# Antibody replacements against the LeuA allosteric domain

The target is a Pseudomonas protein containing the allosteric (dimerisation) domain of 2-isopropylmalate synthase, LeuA.

Target sequence: MHVDGETQHWRGKGKGALEALVAGLPVAVEIMDYNEHAIGSGTTAKAAAYIELRVNGDRAVHGVGIDETITTASFRALFSALNRSLSQAQAKAA

Starting Fv, numbered sequentially along each chain: VH: QVQLQQPGADLVRPGVSVKLSCKASGYDFELHFMNWVKQRPGQGLEWIGMILPMIDWKRLSQKFKDKATLTVDKSSSTAYMQLSSPTSEDSAVYYCARPAPGGPDLGYWGQGTLVTVSA VL: DIVLTQSPASLTVSLGQRATISCRASKSAIGSKDNYMEWYQQKPGQPPKLLIYRASNLASGIPARFSGSGSRTDFTLTINPVEADDVATYYCQQIDFSSLTFGGGTKLEIK

Here is the predicted structure of the unmutated complex.
């Protein structure tokens, strides 16, 4: 996973858990871009995560996830992108 | 140490839905897939499906899409699999299983629940 | 879905001999250098136990007399030498992102 200088040591639970999950997938997943930020302010703020990825070298797809925690937001973003990638693969195989 | 606890047996009348439990401990329940596997007496293993508790993301095998429902209770670290409209063909041992570290391979297994559906 | 065909369904060997179990997948995994095939051992009354992951990697605590090989659609589990503790049923399993599939099993007995 590529990390720009502004995020070089973000080891929040979300990123670490995301990397571990990706490493365990039976398909080759390449994370092209990852961004996160807060939505709102105070105790009601939510995390948003945005992922661009490729599965098995196919065309890159995007996913977005929103949740109270960055870890869950990241997982939602990942699976949003993976579901889209699966749908594209099924359409091409037809 | 990862542990998956299942009740040993459940006797079920035909047509009466049954909900099997798998209580997890020793790891972060929300971060790992939970898988369910069926084994009829003297027969092989059949994968039912899997669920990722953190986001309630599920996949079911085609054979079980209309038979099984997967849910979790995050607060108790418990996964559930419900069998709808059981018949004698649903009599089997049902295992829950979790991937080993670093891979999708099933490294941790419960002891299984023997479901008996009286004809 | 992928169909896994194991052969033989039953195998009888002498102590100290080599046992070979094969598993054939109906289609190949694509685009990865990893071959996703797992092998499990199951003794009566017990849950399955992981032996081999990703075709050839020995799971933690498994004796070196177990080994796996193969790629694409043809995979082999080898037990050499066979010991009394190896009496069990062996299952292959293939994992892809969309599903998991088990082979029909191979029962190993010692004569």
């Amino acid at each position: 996973m590529h990390v720009d200088g502004e995020t070089q040591h973000w080891r929040g639970k979300g990123k670490g858990a995301l990397e571990a999950l990706v490493a365990g997938l039976p398909v080759a997943v390449e994370i092209m871009d990852y961004n996160e930020h807060a939505i709102g302010s105070g105790t009601t703020a939510k995390a948003a995560a945005y992922i661009e990825l490729r599965v098995n070298g196919d065309r890159a797809v995007h996913g977005v996830g929103i949740d109270e925690t960055i870890t869950t937001a990241s997982f939602r973003a990942l699976f949003s992108a993976l579901n889209r990638s699966l749908s594209q693969a099924q359409a091409k195989a037809a | 140490q990862v542990q998956l606890q299942q009740p040993g047996a459940d006797l079920v009348r035909p047509g009466v839905s049954v909900k099997l439990s798998c209580k997890a401990s020793g790891y972060d329940f929300e971060l790992h897939f939970m898988n369910w596997v069926k084994q009829r007496p003297g027969q092989g293993l059949e994968w039912i499906g899997m669920i990722l508790p953190m986001i309630d993301w599920k996949r079911l095998s085609q054979k079980f899409k209309d038979k099984a429902t997967l849910t979790v209770d995050k607060s108790s670290s418990t996964a559930y699999m419900q069998l709808s409209s059981p018949t004698s063909e649903d009599s089997a041992v049902y295992y829950c299983a979790r991937p080993a570290p670093g891979g999708p391979d099933l490294g941790y297994w419960g002891q299984g629940t023997l479901v008996t559906v009286s004809a | 879905d992928i169909v896994l065909t194991q052969s033989p369904a039953s195998l009888t060997v002498s102590l100290g001999q080599r046992a070979t179990i094969s598993c054939r997948a109906s289609k190949s995994a694509i685009g990865s250098k990893d071959n996703y095939m797992e092998w499990y051992q199951q003794k009566p009354g017990q849950p399955p136990k992981l032996l081999i992951y990703r075709a050839s990697n020995l799971a933690s605590g498994i004796p070196a007399r177990f080994s796996g090989s193969g790629s694409r659609t043809d995979f082999t589990l080898t037990i050499n030498p066979v010991e009394a503790d190896d009496v069990a049923t062996y299952y292959c399993q293939q994992i892809d992102f969309s599903s998991l599939t088990f082979g029909g099993g191979t029962k190993l007995e010692i004569k």

The structures here are models, so every effect on binding is a prediction rather than a measurement.

## VH L52->I / VH M54->L

In CDR-H2, VH L52 rests against target F75 and F79, while VH M54 meets target T71, T72 and F75. The mutant ranks about level with the starting sequence, which remains the parent. Both new residues keep those partners, suggesting that this helical face accepts similarly sized hydrophobic side chains.

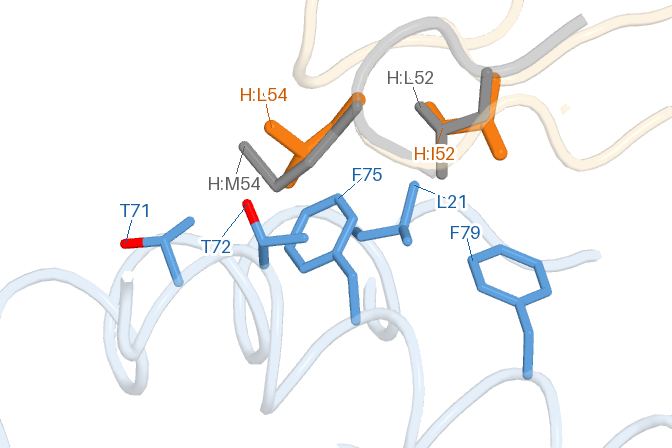
VH L52->I / VH M54->L near target T71, T72, F75 and F79, with old side chains gray, new ones orange and target residues blue. These views use one predicted model apiece and draw its polar contacts as dashes; some don't hold up in repeat predictions, and the text doesn't count them.

## VH L52->M / VH R59->G

VH L52 lies on target F75 and F79, and VH R59 only grazes target L86. This pair is expected to reduce affinity sharply and is dropped. The mutant cannot be placed reliably on the target, so contacts offer no explanation. Glycine might loosen the structure around CDR-H2, but the methionine could also be responsible.

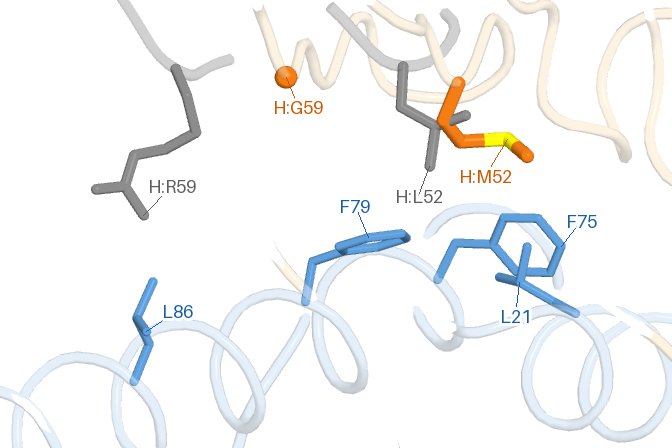
VH L52->M / VH R59->G beside target L21, F75, F79 and L86.

## VH D28->N / VL Y36->K

VH D28, in CDR-H1, has no lasting contact with the target, whereas VL Y36, in CDR-L1, leans on target P26. The mutant ranks lower and is set aside. Its binding position is uncertain. Aromatic rings pair well with proline, so losing the tyrosine is a plausible cost, although both replacements also make the binder more positive.

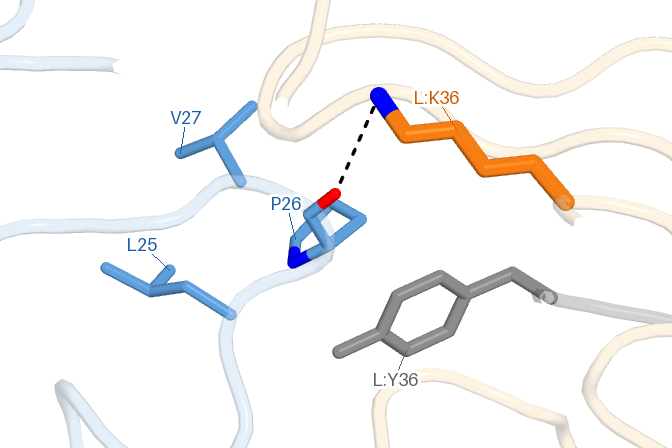
VL Y36->K with target L25, P26 and V27.

## VL G31->T / VL S98->F

VL G31 in CDR-L1 brushes target N56, and VL S98 in CDR-L3 makes no consistent contact. Together the replacements are expected to enhance affinity greatly, and this mutant becomes the parent sequence.

VL T31 touches target P26, while VL F98 reaches target L25, F79, L82 and L86. The ring probably fills a hydrophobic patch between loop and helix that serine leaves uncovered, though the threonine's share cannot be separated.

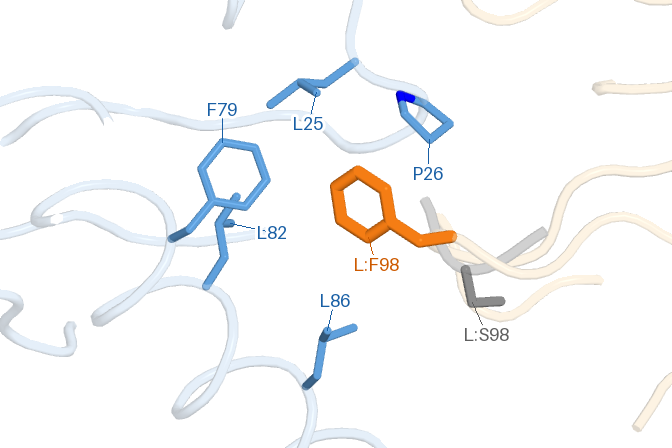
VL S98->F among target L25, P26, F79, L82 and L86.

## VH L52->V / VL Y36->H

The parent sequence has VH L52 against target F75 and F79, and VL Y36 against target P26. A large drop in predicted affinity follows, so neither replacement is kept. The contacts do not account for it: valine retains both partners, and histidine stays on target P26 while hydrogen bonding to its backbone. The smaller side chains may simply bury less surface.

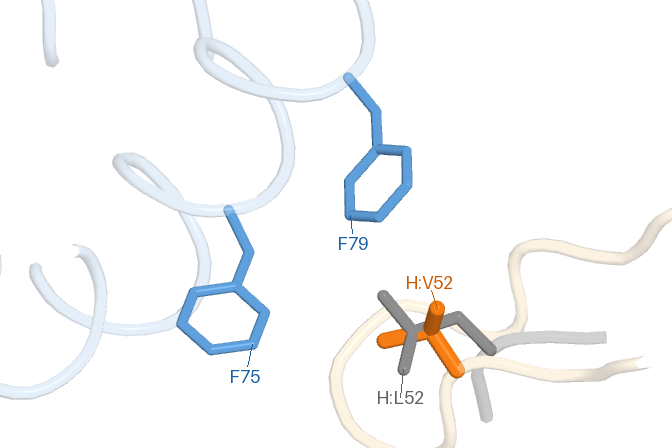
VH L52->V facing target F75 and F79.

## VH P104->D / VL F97->Y

VH P104 in CDR-H3 contacts target P26, and VL F97 in CDR-L3 now lies against target V27, L86 and A89. This mutant ranks below the parent sequence, which stays.

The aspartate remains beside target P26. The tyrosine trades target A89 for hydrogen bonds to target S85 and the L86 backbone. Those bonds may not repay the cost of stripping water from polar groups, especially a carboxylate next to a nonpolar proline.

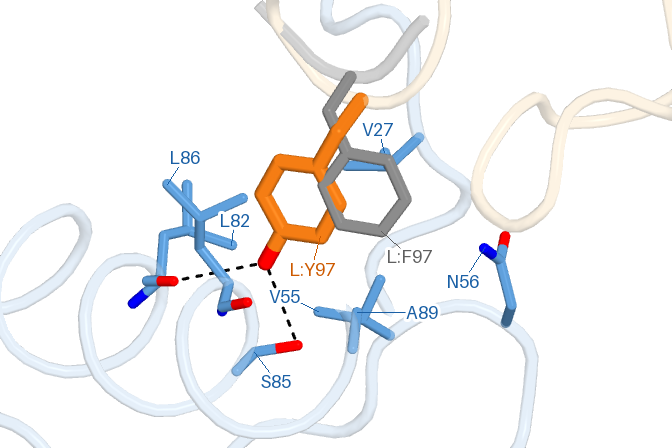
VL F97->Y with target V27, S85, L86 and A89.

## VH I55->F / VL Y36->T

VH I55 in CDR-H2 sits on target F75, R76 and F79, and VL Y36 covers target P26. The mutant ranks far lower and is discarded. Phenylalanine keeps the isoleucine's partners, but neighboring VH L52 loses target F75, and VL T36 makes no stable contact. Crowding at the helix and an uncovered proline could both contribute.

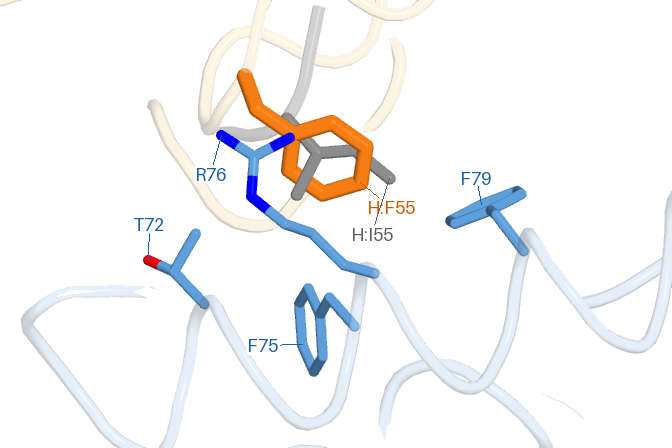
VH I55->F alongside target T72, F75, R76 and F79.

## VL K33->R / VL F97->I

VL K33 in CDR-L1 hydrogen bonds to the backbone of target L25 and touches target V27. VL F97 meets target V27, L86 and A89. Affinity is expected to fall, and the parent sequence is retained.

Arginine only skims target A28, isoleucine gives up target A89, and VL F98 loses target L82. Lysine's compact charged tip may suit the loop backbone better than arginine's broad one.

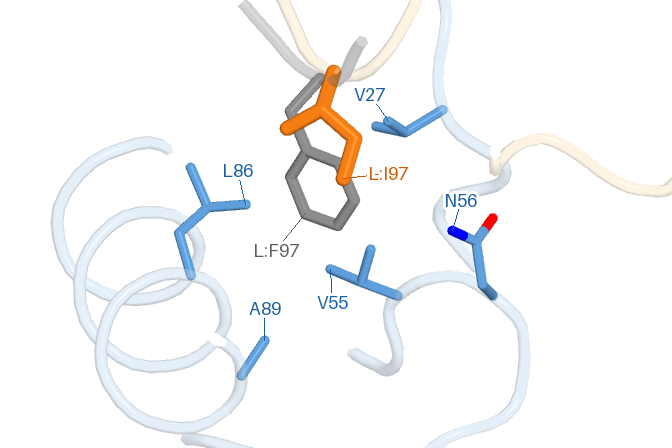
VL F97->I near target V27, L86 and A89.

## VH I55->V / VL F97->M

VH I55 touches target F75, R76 and F79, while VL F97 spans target V27, L86 and A89. The mutant ranks higher and takes over as the parent sequence, carrying VL T31 and VL F98 with it.

Valine keeps the same helix contacts. Methionine holds only target V27, but VL K33 gains a hydrogen bond to the target V22 backbone. Trimming bulk may let the loops settle more closely, though either replacement could be the cause.

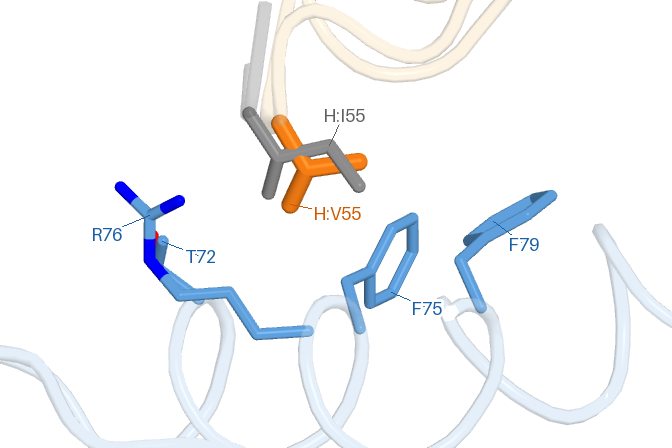
VH I55->V with target T72, F75, R76 and F79.

## VH M54->Q / VH V55->I

VH M54 lies across target T71, T72 and F75, next to VH V55 on target F75, R76 and F79. These replacements are expected to reduce affinity and are not adopted.

The restored isoleucine has the same partners as valine. Glutamine keeps target F75 and hydrogen bonds to target T72, but loses its nonpolar contact with the threonines. Since leucine is tolerated here, the site probably prefers a hydrophobic residue, although undoing the valine may also matter.

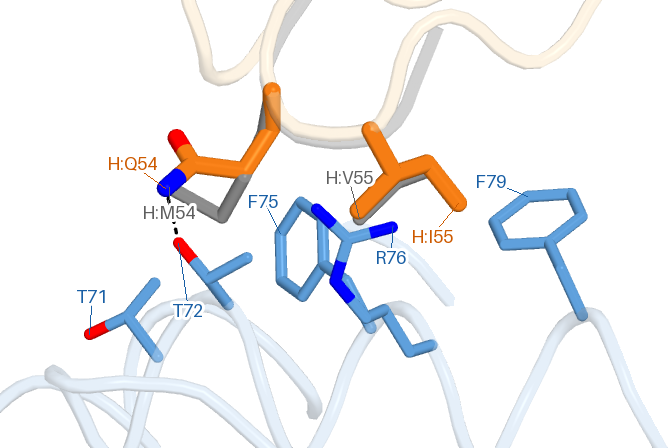
VH M54->Q / VH V55->I against target T71, T72, F75, R76 and F79.

## VH W57->F / VL F98->N

VH W57 in CDR-H2 covers target F79 and N83 and hydrogen bonds to the latter. VL F98 now nestles among target L25, P26, V27, L82 and L86. The predicted loss of affinity is large, leaving the parent sequence in place.

VH F57 lacks the indole NH and keeps only target F79, while VL N98 has no persistent partner. VH R59 picks up a hydrogen bond to target N83, but this apparently cannot make up for the lost aromatic surface.

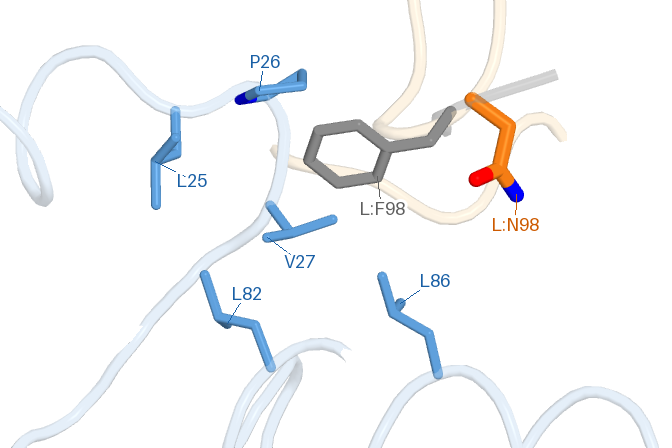
VL F98->N with target L25, P26, V27, L82 and L86.

## VH L52->Y / VL T31->I

VH L52 now contacts target L21 as well as F75 and F79, and the backbone of VL T31 hydrogen bonds to target N56. The ranking is essentially unchanged, so the parent sequence stands.

Tyrosine keeps the leucine's partners, suggesting room for a ring. Isoleucine touches target V27 instead of N56, while VL K33 loses its bond to target V22 and VL F98 loses target L82. Gains and losses may cancel.

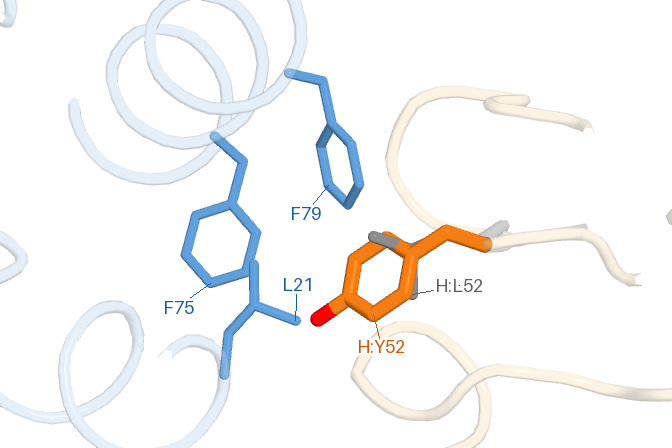
VH L52->Y beside target L21, F75 and F79.

## VH F33->I / VL F98->T

VH F33 in CDR-H1 presses against target L21 and F79, and VL F98 bridges the target's L25–V27 loop and helical L82 and L86. This mutant ranks much lower and goes no further.

Isoleucine just reaches target L25, and threonine only grazes target Q90. VL K33 also loses its bonds to the target V22 and A23 backbone. The short, branched side chains probably cannot fill the space the rings occupy.

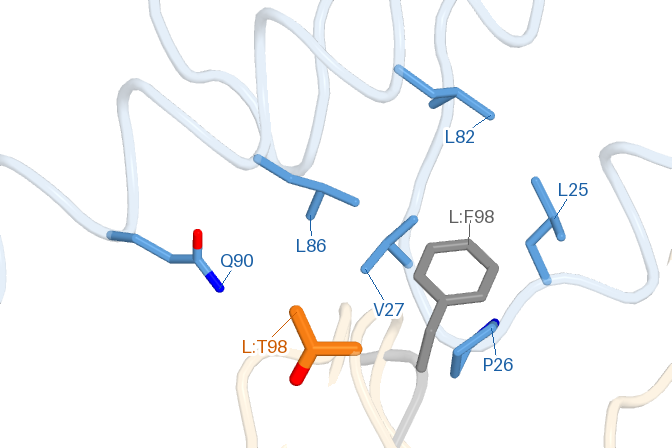
VL F98->T with target L25, P26, V27, L82, L86 and Q90.

## VH V55->Y / VL F98->L

VH V55 rests on target F75, R76 and F79, and VL F98 fills the patch around target L25, L82 and L86. Expected affinity falls steeply, and the parent sequence is kept. No dependable bound arrangement emerges. Tyrosine may be too bulky for its site, or leucine a poor substitute for the ring, but the pair cannot distinguish these causes.

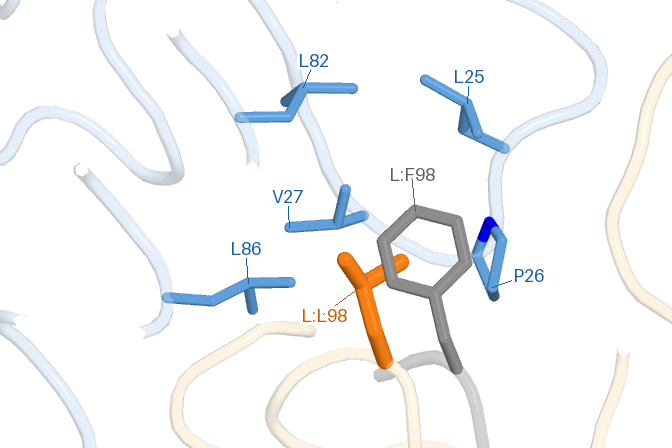
VL F98->L near target L25, P26, V27, L82 and L86.

## VH L52->R / VH V55->T

VH L52 and VH V55 share target F75 and F79, with the leucine also reaching target L21 and the valine target R76. Ranking far below the parent sequence, this mutant is also dropped. Its placement is too uncertain to read contacts from. A charge and a hydroxyl would likely be costly to bury on this hydrophobic face.

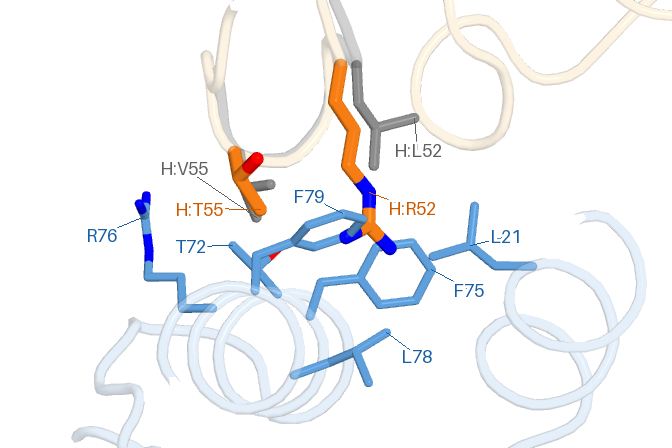
VH L52->R / VH V55->T overlaid on the parent's pose, with target L21, F75, R76 and F79.

## What the predictions favor

The best design carries VH I55->V / VL G31->T / VL F97->M / VL S98->F. It ranks far higher than the start, and its interface is modeled with confidence.

Final sequence: VH: QVQLQQPGADLVRPGVSVKLSCKASGYDFELHFMNWVKQRPGQGLEWIGMILPMVDWKRLSQKFKDKATLTVDKSSSTAYMQLSSPTSEDSAVYYCARPAPGGPDLGYWGQGTLVTVSA VL: DIVLTQSPASLTVSLGQRATISCRASKSAITSKDNYMEWYQQKPGQPPKLLIYRASNLASGIPARFSGSGSRTDFTLTINPVEADDVATYYCQQIDMFSLTFGGGTKLEIK

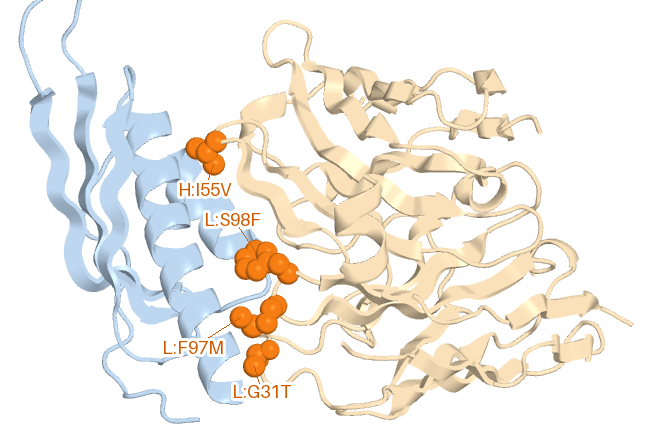
The final complex, with the target pale blue, the binder pale orange and side chains that differ from the start as orange spheres.

The predictions favor hydrophobic coverage of the target's helical face around F75 and F79. That means VH L31 toward target A17 and F75, an aromatic VH F33, and methionine or leucine at VH 54. Leucine, isoleucine or tyrosine appears acceptable at VH 52, and a small aliphatic residue suits VH 55. VH W57 supplies both a ring and a hydrogen bond to target N83.

On the light chain, they favor phenylalanine at VL 98 between target L25–V27 and L82/L86. VL Y36 and VL I95 cover target P26, VL M97 meets target V27, and VL K33 hydrogen bonds to the backbone of target V22, A23 and L25.

The changes to avoid are rings at VH 55, polar or charged residues on the hydrophobic face, and smaller side chains in place of VH F33, VH W57, VL Y36 or VL F98. Extra hydrogen bonds do not by themselves raise predicted affinity. Because every mutant pairs two replacements, each single-position preference remains an inference.